# Mutational analysis of a minibinder against 8-oxo-dGTP diphosphatase

The target was 8-oxo-dGTP diphosphatase from Sporomusaceae.

Target sequence: MKQVTAALLLKEGKILIARRPENDDLANCWEFPGGKIEEGETPEACLIREMKEELNIDVNIGSFFVESIFHYQQGTIQLLSYWITWHSGELKPIVHSEVAWVDRDELINYEFAPADIPIVKRLLVTDFFNKMD

Starting binder sequence: SRALRILKRWLRTGPYDPEIQAELVKRFLERHPGRITEAQRRELEAEKRRLEAAAREIRKALGIPPDAPPQ

In silico complex, binder last:
């Protein structure tokens, strides 16, 4: 089972989502930014590293939100989501084709990767104002 | 509409949870009324009622009071 992180980056009542740069029918799928946890790495350390690598930002790690366990043909992914806040840096999508800041009502406009859908569903029933303070 | 297609995909993806699914339909109806026809609205309201009934049956089977907050 592969462990992957997802960042719930909250700013001014909006959450950051990012679009995958693939060339298949699912290439335009949206996700919460993050990445594979490396050997010996905590989920928090993974998120700090991935946010710098993917978005050029330094972040503070907040609380765990929810896990999504999803069974692909190639294997099982355990997606671990955390609330984070933007500490410093200039946000630049380095690996994603684009990013968007979305409120709760806007999430319905986006096609998410299957593993991210359970996180989206939980967000819609959760009040995420003031999660980091 | 595209939003309705996306909602339906969300409802069928991931673990079955009629309490969360009923809330998703409720929020869609409240926040996106202009994105569906009246026939689609009636269908979604009926689906919401079925999901709410399923949630009540699960609570009853688990011994949870019917007026308790969602889990």
């Amino acid at each position: 089972m592969k462990q992957v992180t997802a960042a719930l980056l909250l700013k001014e009542g909006k959450i950051l989502i990012a679009r995958r740069p693939e060339n298949d029918d699912l290439a335009n799928c949206w996700e919460f930014p993050g990445g594979k946890i490396e050997e010996g790495e905590t989920p928090e350390a993974c998120l700090i590293r991935e946010m710098k690598e993917e978005l050029n930002i330094d972040v503070n790690i907040g609380s765990f939100f929810v896990e999504s366990i999803f069974h692909y043909q190639q294997g099982t992914i355990q997606l671990l989501s955390y609330w984070i806040t933007w500490h410093s840096g200039e946000l630049k999508p380095i690996v994603h084709s684009e990013v968007a800041w979305v409120d709760r009502d806007e999430l319905i406009n986006y096609e998410f990767a299957p593993a991210d859908i359970p996180i989206v569903k939980r967000l819609l029933v959760t009040d995420f104002f003031n999660k980091m303070d | 509409s595209r939003a309705l297609r996306i909602l339906k995909r969300w409802l069928r993806t991931g673990p079955y949870d009629p309490e969360i699914q009923a809330e998703l339909v409720k929020r869609f109806l409240e926040r996106h009324p202009g994105r569906i026809t009246e026939a689609q609205r009636r269908e979604l309201e009926a689906e919401k009622r079925r999901l709410e009934a399923a949630a009540r049956e699960i609570r009853k089977a688990l011994g949870i009071p019917p007026d308790a907050p969602p889990q």

All structures and binding outcomes described here were predicted computationally, and none was measured.

## Round 1: P15A

Binder loop residue P15, which only grazed target K121, became alanine. Predicted affinity decreased, leaving the starting design as the incumbent. The variant could not be placed reliably; proline's rigidity may have helped shape the loop.

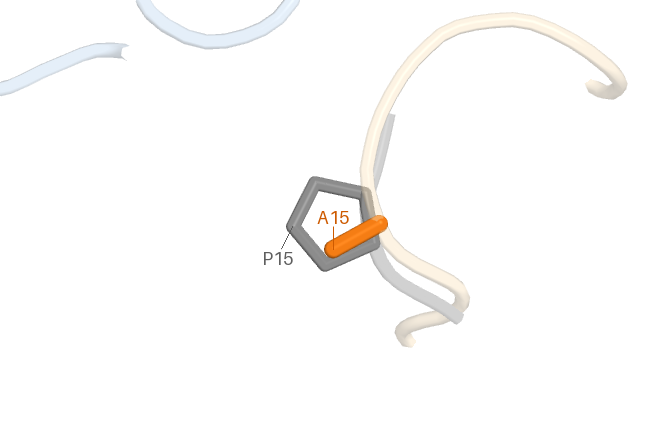
P15A, with the old side chain gray and the new one orange; target residues, blue in other close-ups, are too distant to appear. Only one of the repeated predictions is pictured each time, with dashes for its possible hydrogen bonds; the text counts only contacts that most of the models share.

## Round 2: I6R

In the binder's first helix, I6 lay against target I108, N109 and E111. Replacing it with arginine decreased predicted affinity. No dependable binding mode emerged, suggesting that a long, charged side chain could not replace isoleucine's compact packing, even beside an acidic residue.

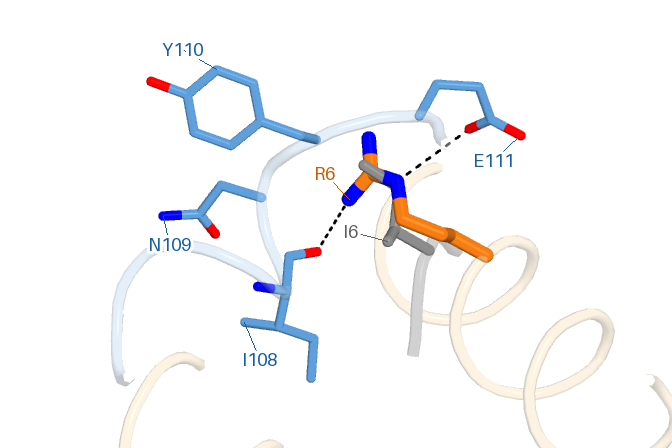
I6R beside target I108, N109, Y110 and E111.

## Round 3: T13Y

Tyrosine replaced binder loop residue T13, which touched target I117 and hydrogen-bonded through its backbone to target K121. Predicted affinity decreased sharply. The complex was uncertain, but the ring may have been too large for this position.

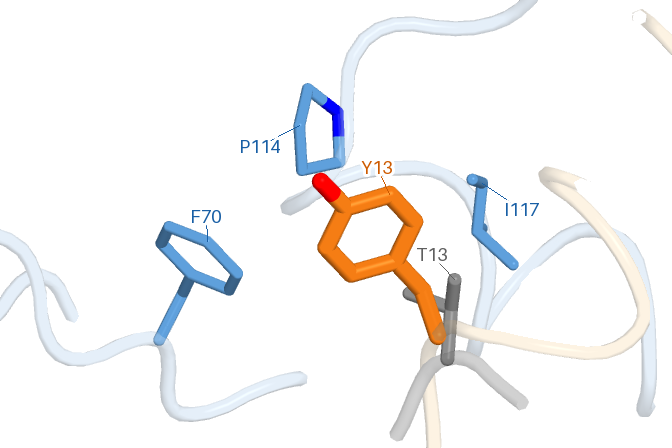
T13Y near target F70, P114 and I117.

## Round 4: W10D

Aspartate replaced W10, which reached from the binder's first helix to target L107, I108, I117, V120, K121 and L124, its backbone also hydrogen-bonding to K121. A large decrease in predicted affinity followed. No reliable pose was found; a small, charged group was presumably ill suited to this mostly hydrophobic patch.

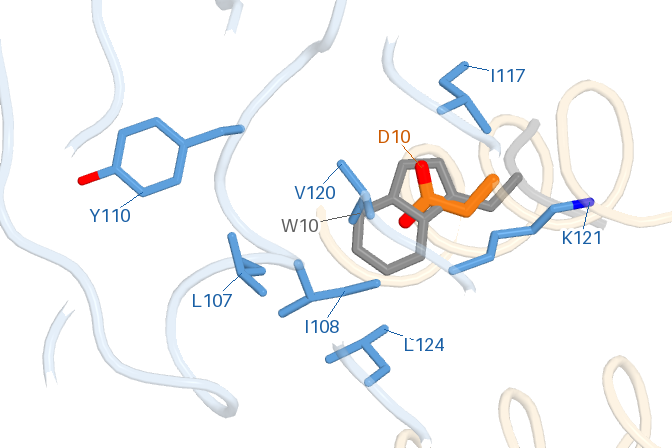
W10D, superimposed on the earlier design's pose, among target L107, I108, I117, V120, K121 and L124.

## Round 5: P15E

Binder P15, at the fringe of target K121, was changed to glutamate. Predicted affinity decreased. The model gave no trustworthy arrangement, and any attraction to the lysine apparently failed to make up for losing proline.

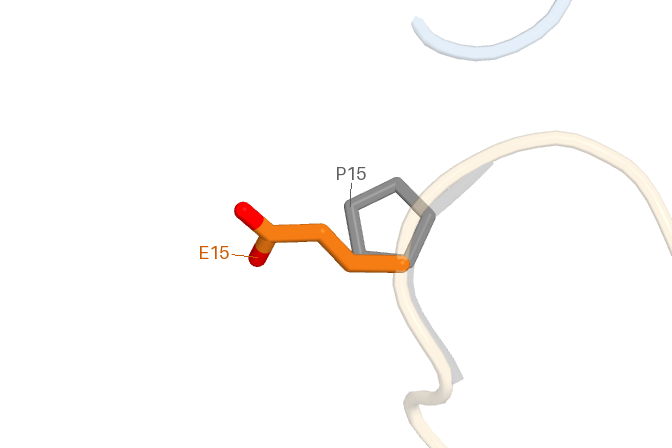
P15E, with no target residue near enough to show.

## Round 6: I6F

Phenylalanine replaced binder I6, which contacted target I108, N109 and E111. The mutation greatly decreased predicted affinity. The binder's placement became unclear; together with I6R, this suggested a site intolerant of larger side chains, even hydrophobic ones.

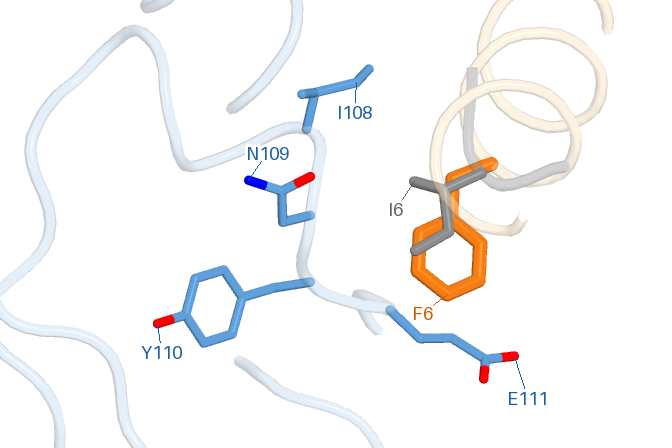
I6F alongside target I108, N109, Y110 and E111.

## Round 7: P15Y

Binder P15, in marginal contact with target K121, became tyrosine. Predicted affinity decreased, and no convincing complex was obtained. Small, acidic and aromatic replacements had all fared worse, pointing to a conformational role for proline.

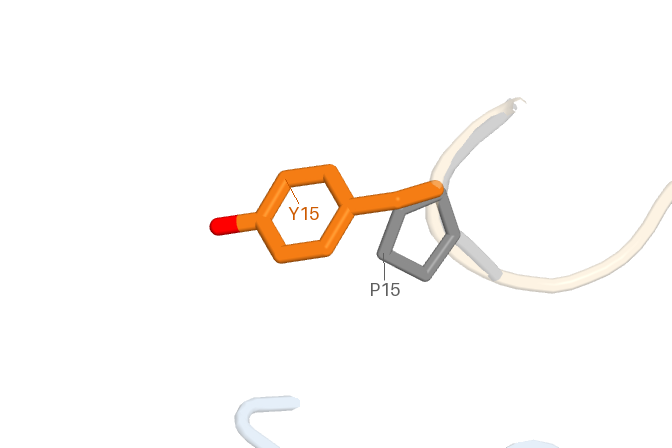
P15Y, with no target residue within drawing range.

## Round 8: I20Q

In the binder's second helix, I20 rested against target K121 and was mutated to glutamine. Predicted affinity increased, making this variant the incumbent. Q20 only brushed target K121, R122 and V125, while binder L24 and R27 gained contact with V125. Binder R31 lost its packing against target D105 and approached the similarly charged target R104. A polar amide may have suited the basic surroundings of position 20, although the neighbouring rearrangements could also have contributed.

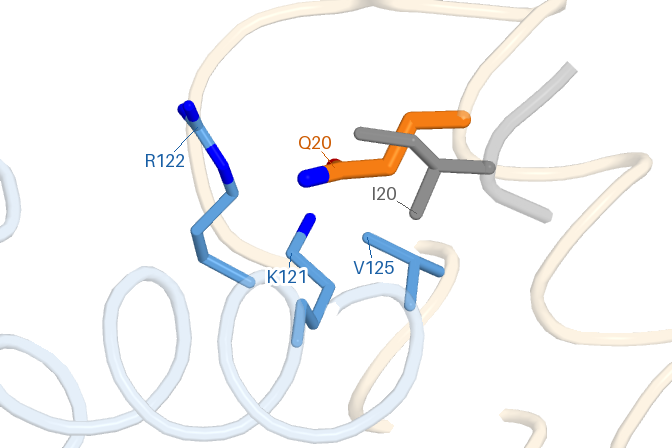
I20Q near target K121, R122 and V125.

## Round 9: R5V

Valine replaced R5, which formed a salt bridge from the binder's first helix to target E111. Predicted affinity decreased steeply from that of the I20Q incumbent. Although the pose was unresolved, losing the charge pair was a likely cause.

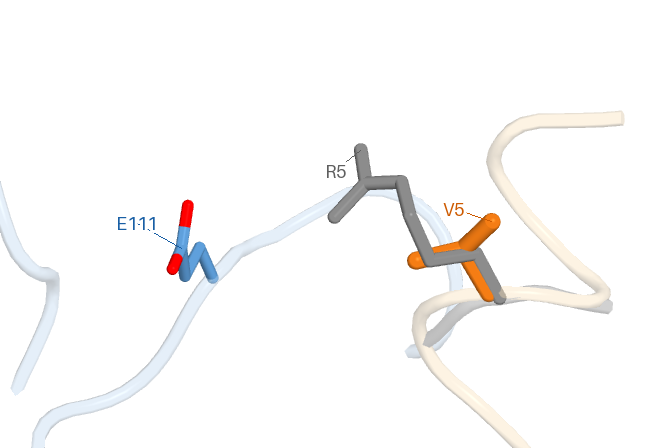
R5V opposite target E111.

## Round 10: W10M

Binder W10, covering the hydrophobic patch around target I108 and L124, became methionine. Predicted affinity was essentially unchanged, and the incumbent kept tryptophan. M10 preserved the backbone hydrogen bond and every packing partner except target L107. Binder I6, L7 and Q20 gained packing against target Y110, I108 and V125, respectively, perhaps offsetting losses such as that between binder R9 and target I117.

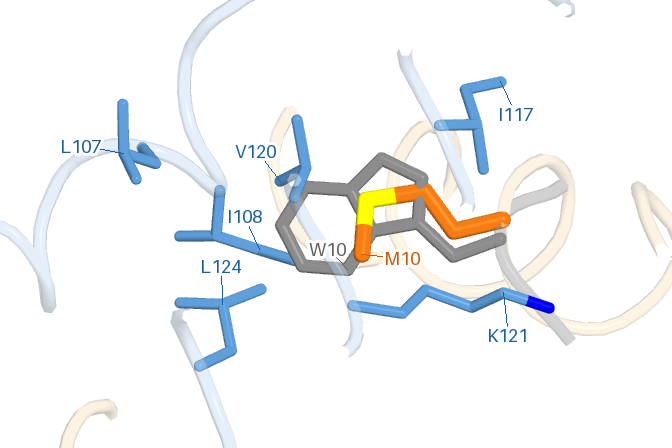
W10M among target L107, I108, I117, V120, K121 and L124.

## Round 11: R27I

Isoleucine replaced R27 in the binder's second helix, where arginine touched target V125 and lay near the positive target R104. The result was a decrease in predicted affinity. I27 still touched V125, but binder R31 lost its packing against R104 and its hydrogen bond to the target L124 backbone. These losses may have outweighed any relief from charge repulsion.

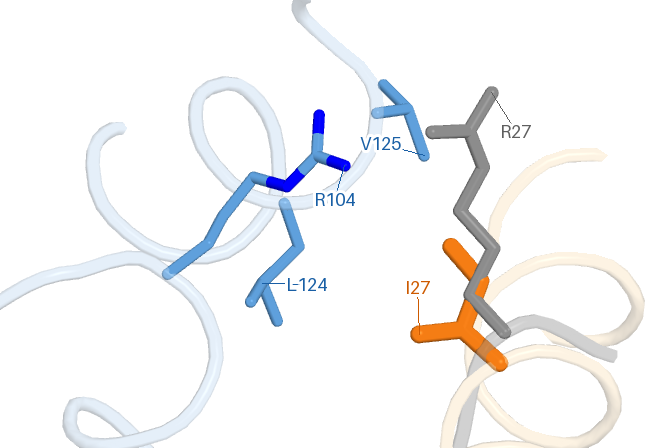
R27I beside target R104, L124 and V125.

## Round 12: E23Q

E23, which leaned on target V125 from the binder's second helix, became glutamine. Predicted affinity increased, and I20Q/E23Q became the incumbent. Q23 retained the V125 contact, now joined by binder Q20. Binder R27 left V125 to pack against target R104 and form a salt bridge with target D105, while binder R31 moved away from R104. Removing the negative charge may have let these arginines settle more favorably.

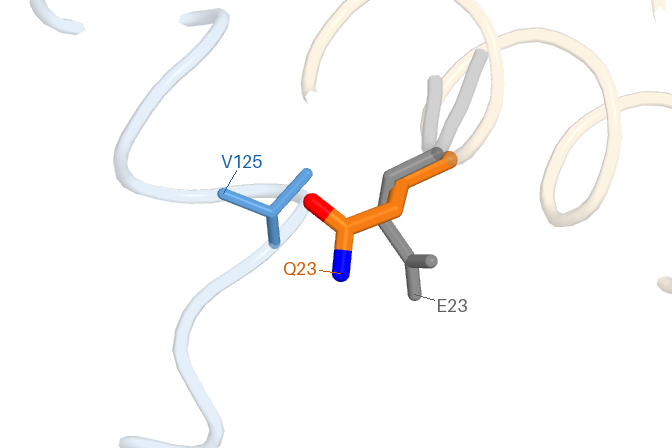
E23Q next to target V125.

## Round 13: W10M

Methionine was introduced into the new incumbent at binder W10, which still covered the same hydrophobic patch. This time predicted affinity decreased substantially. M10 again lacked the target L107 contact, and binder R9 again lost target I117. Binder R27 also lost its packing against target R104 and its salt bridge with target D105. Tolerance of methionine thus seemed to depend on the surrounding interface.

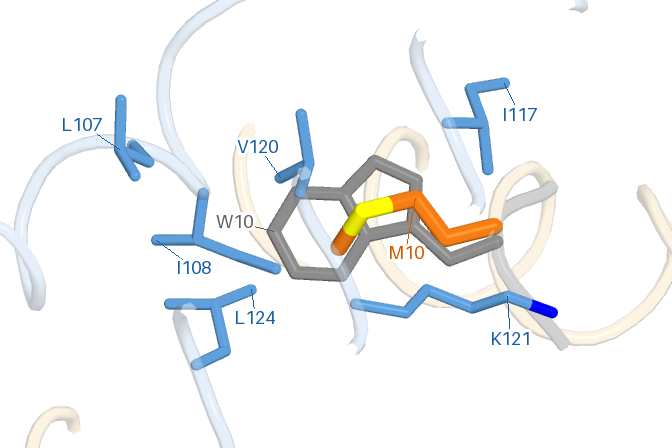
W10M surrounded by target L107, I108, I117, V120, K121 and L124.

## Round 14: R5A

Binder R5, the salt-bridge partner of target E111, was shortened to alanine. Predicted affinity showed a large decrease. A5 made no persistent target contact. Because alanine favors helices, this result and R5V together implicated the missing charge pair more than helix disruption.

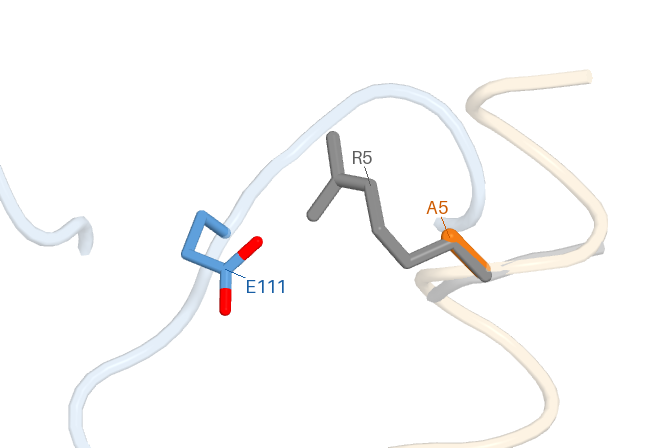
R5A across from target E111.

## Round 15: H32N

Asparagine replaced binder loop residue H32, which sat against target D105 and I108. Predicted affinity decreased strongly. With no reliable structure, the contacts could not explain why, though the smaller amide may have failed to reproduce the ring's packing.

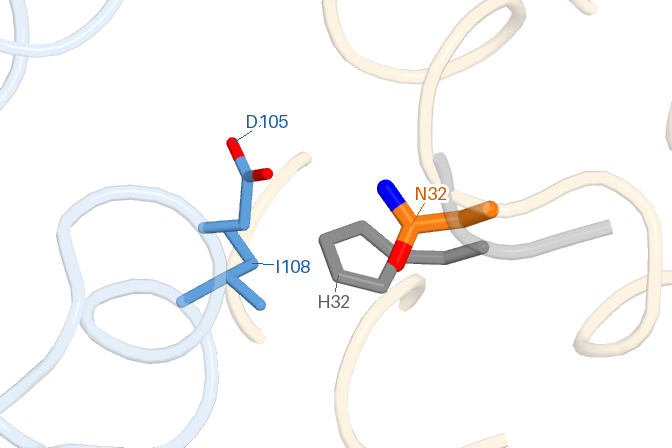
H32N near target D105 and I108.

## Round 16: W10Y

Binder W10, spanning target L107, I108, I117, V120, K121 and L124, became tyrosine. The decrease in predicted affinity was large, and the binding geometry was left in doubt. Aromaticity alone appeared insufficient: tyrosine offered less nonpolar surface and brought a hydroxyl to a hydrophobic site.

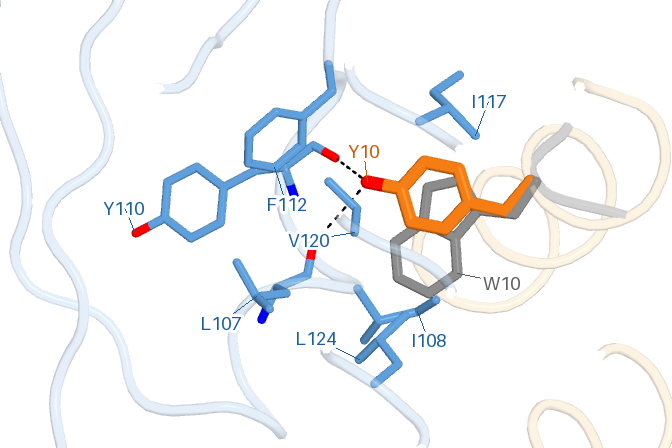
W10Y among target L107, I108, Y110, F112, I117, V120 and L124.

## Round 17: R9V

In the binder's first helix, R9 formed a salt bridge with target E111, hydrogen-bonded to the target F112 backbone and contacted target I117. Mutation to valine decreased predicted affinity considerably. V9 scarcely reached I117 and could make neither polar interaction, which probably accounted for the loss.

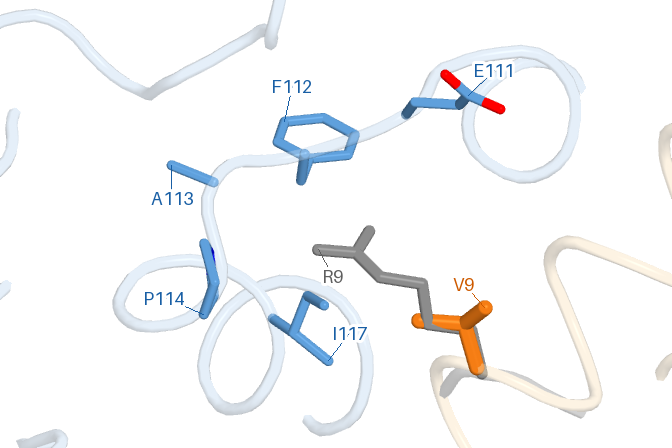
R9V beside target E111, F112, A113, P114 and I117.

## Round 18: R27W

Tryptophan replaced binder R27, which paired with target D105 and lay against target L124 and the like-charged R104. Predicted affinity increased, and the mutation was retained. W27 packed against target R104, I108 and L124, and binder H32 gained a hydrogen bond to the target D105 backbone. The broad, neutral ring probably relieved repulsion while covering surface that isoleucine had not, outweighing the lost salt bridge.

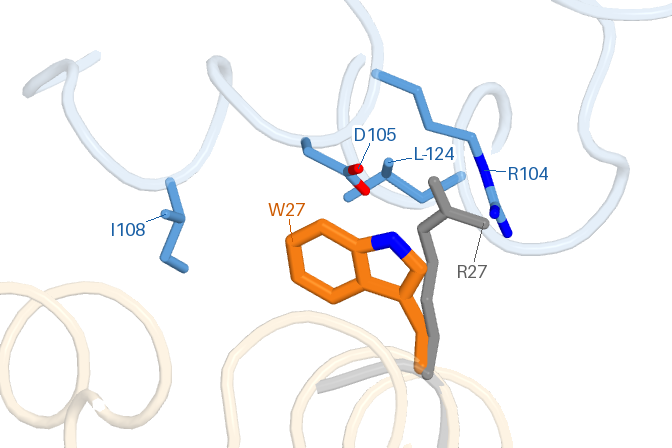
R27W among target R104, D105, I108 and L124.

## The best design and the target's preferences

The best design was I20Q/E23Q/R27W, with a confidently modelled interface and a large increase in predicted affinity over the start.

Final binder sequence: SRALRILKRWLRTGPYDPEQQAQLVKWFLERHPGRITEAQRRELEAEKRRLEAAAREIRKALGIPPDAPPQ

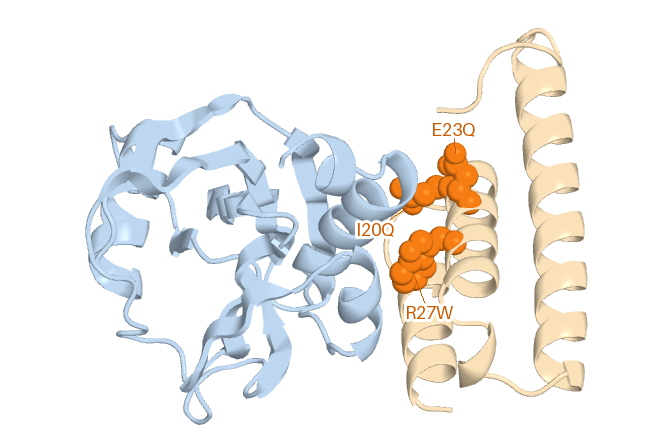
The final complex, with the target pale blue, the binder pale orange and the I20Q/E23Q/R27W side chains as orange spheres.

The predictions favored tryptophans at binder positions 10 and 27, covering the hydrophobic surface around target I108 and L124, and arginines at positions 5 and 9, paired with target E111. Near target K121 and V125, they preferred neutral, polar glutamines at binder positions 20 and 23. They also favored retaining the binder's compact I6 and T13, its loop proline P15 and the ring of H32.

The predictions disfavored extra bulk at binder positions 6 and 13, short uncharged residues at 5 and 9, isoleucine at 27 and asparagine at 32. At position 10, aspartate and tyrosine carried large predicted penalties, and methionine was tolerated only before E23Q was added.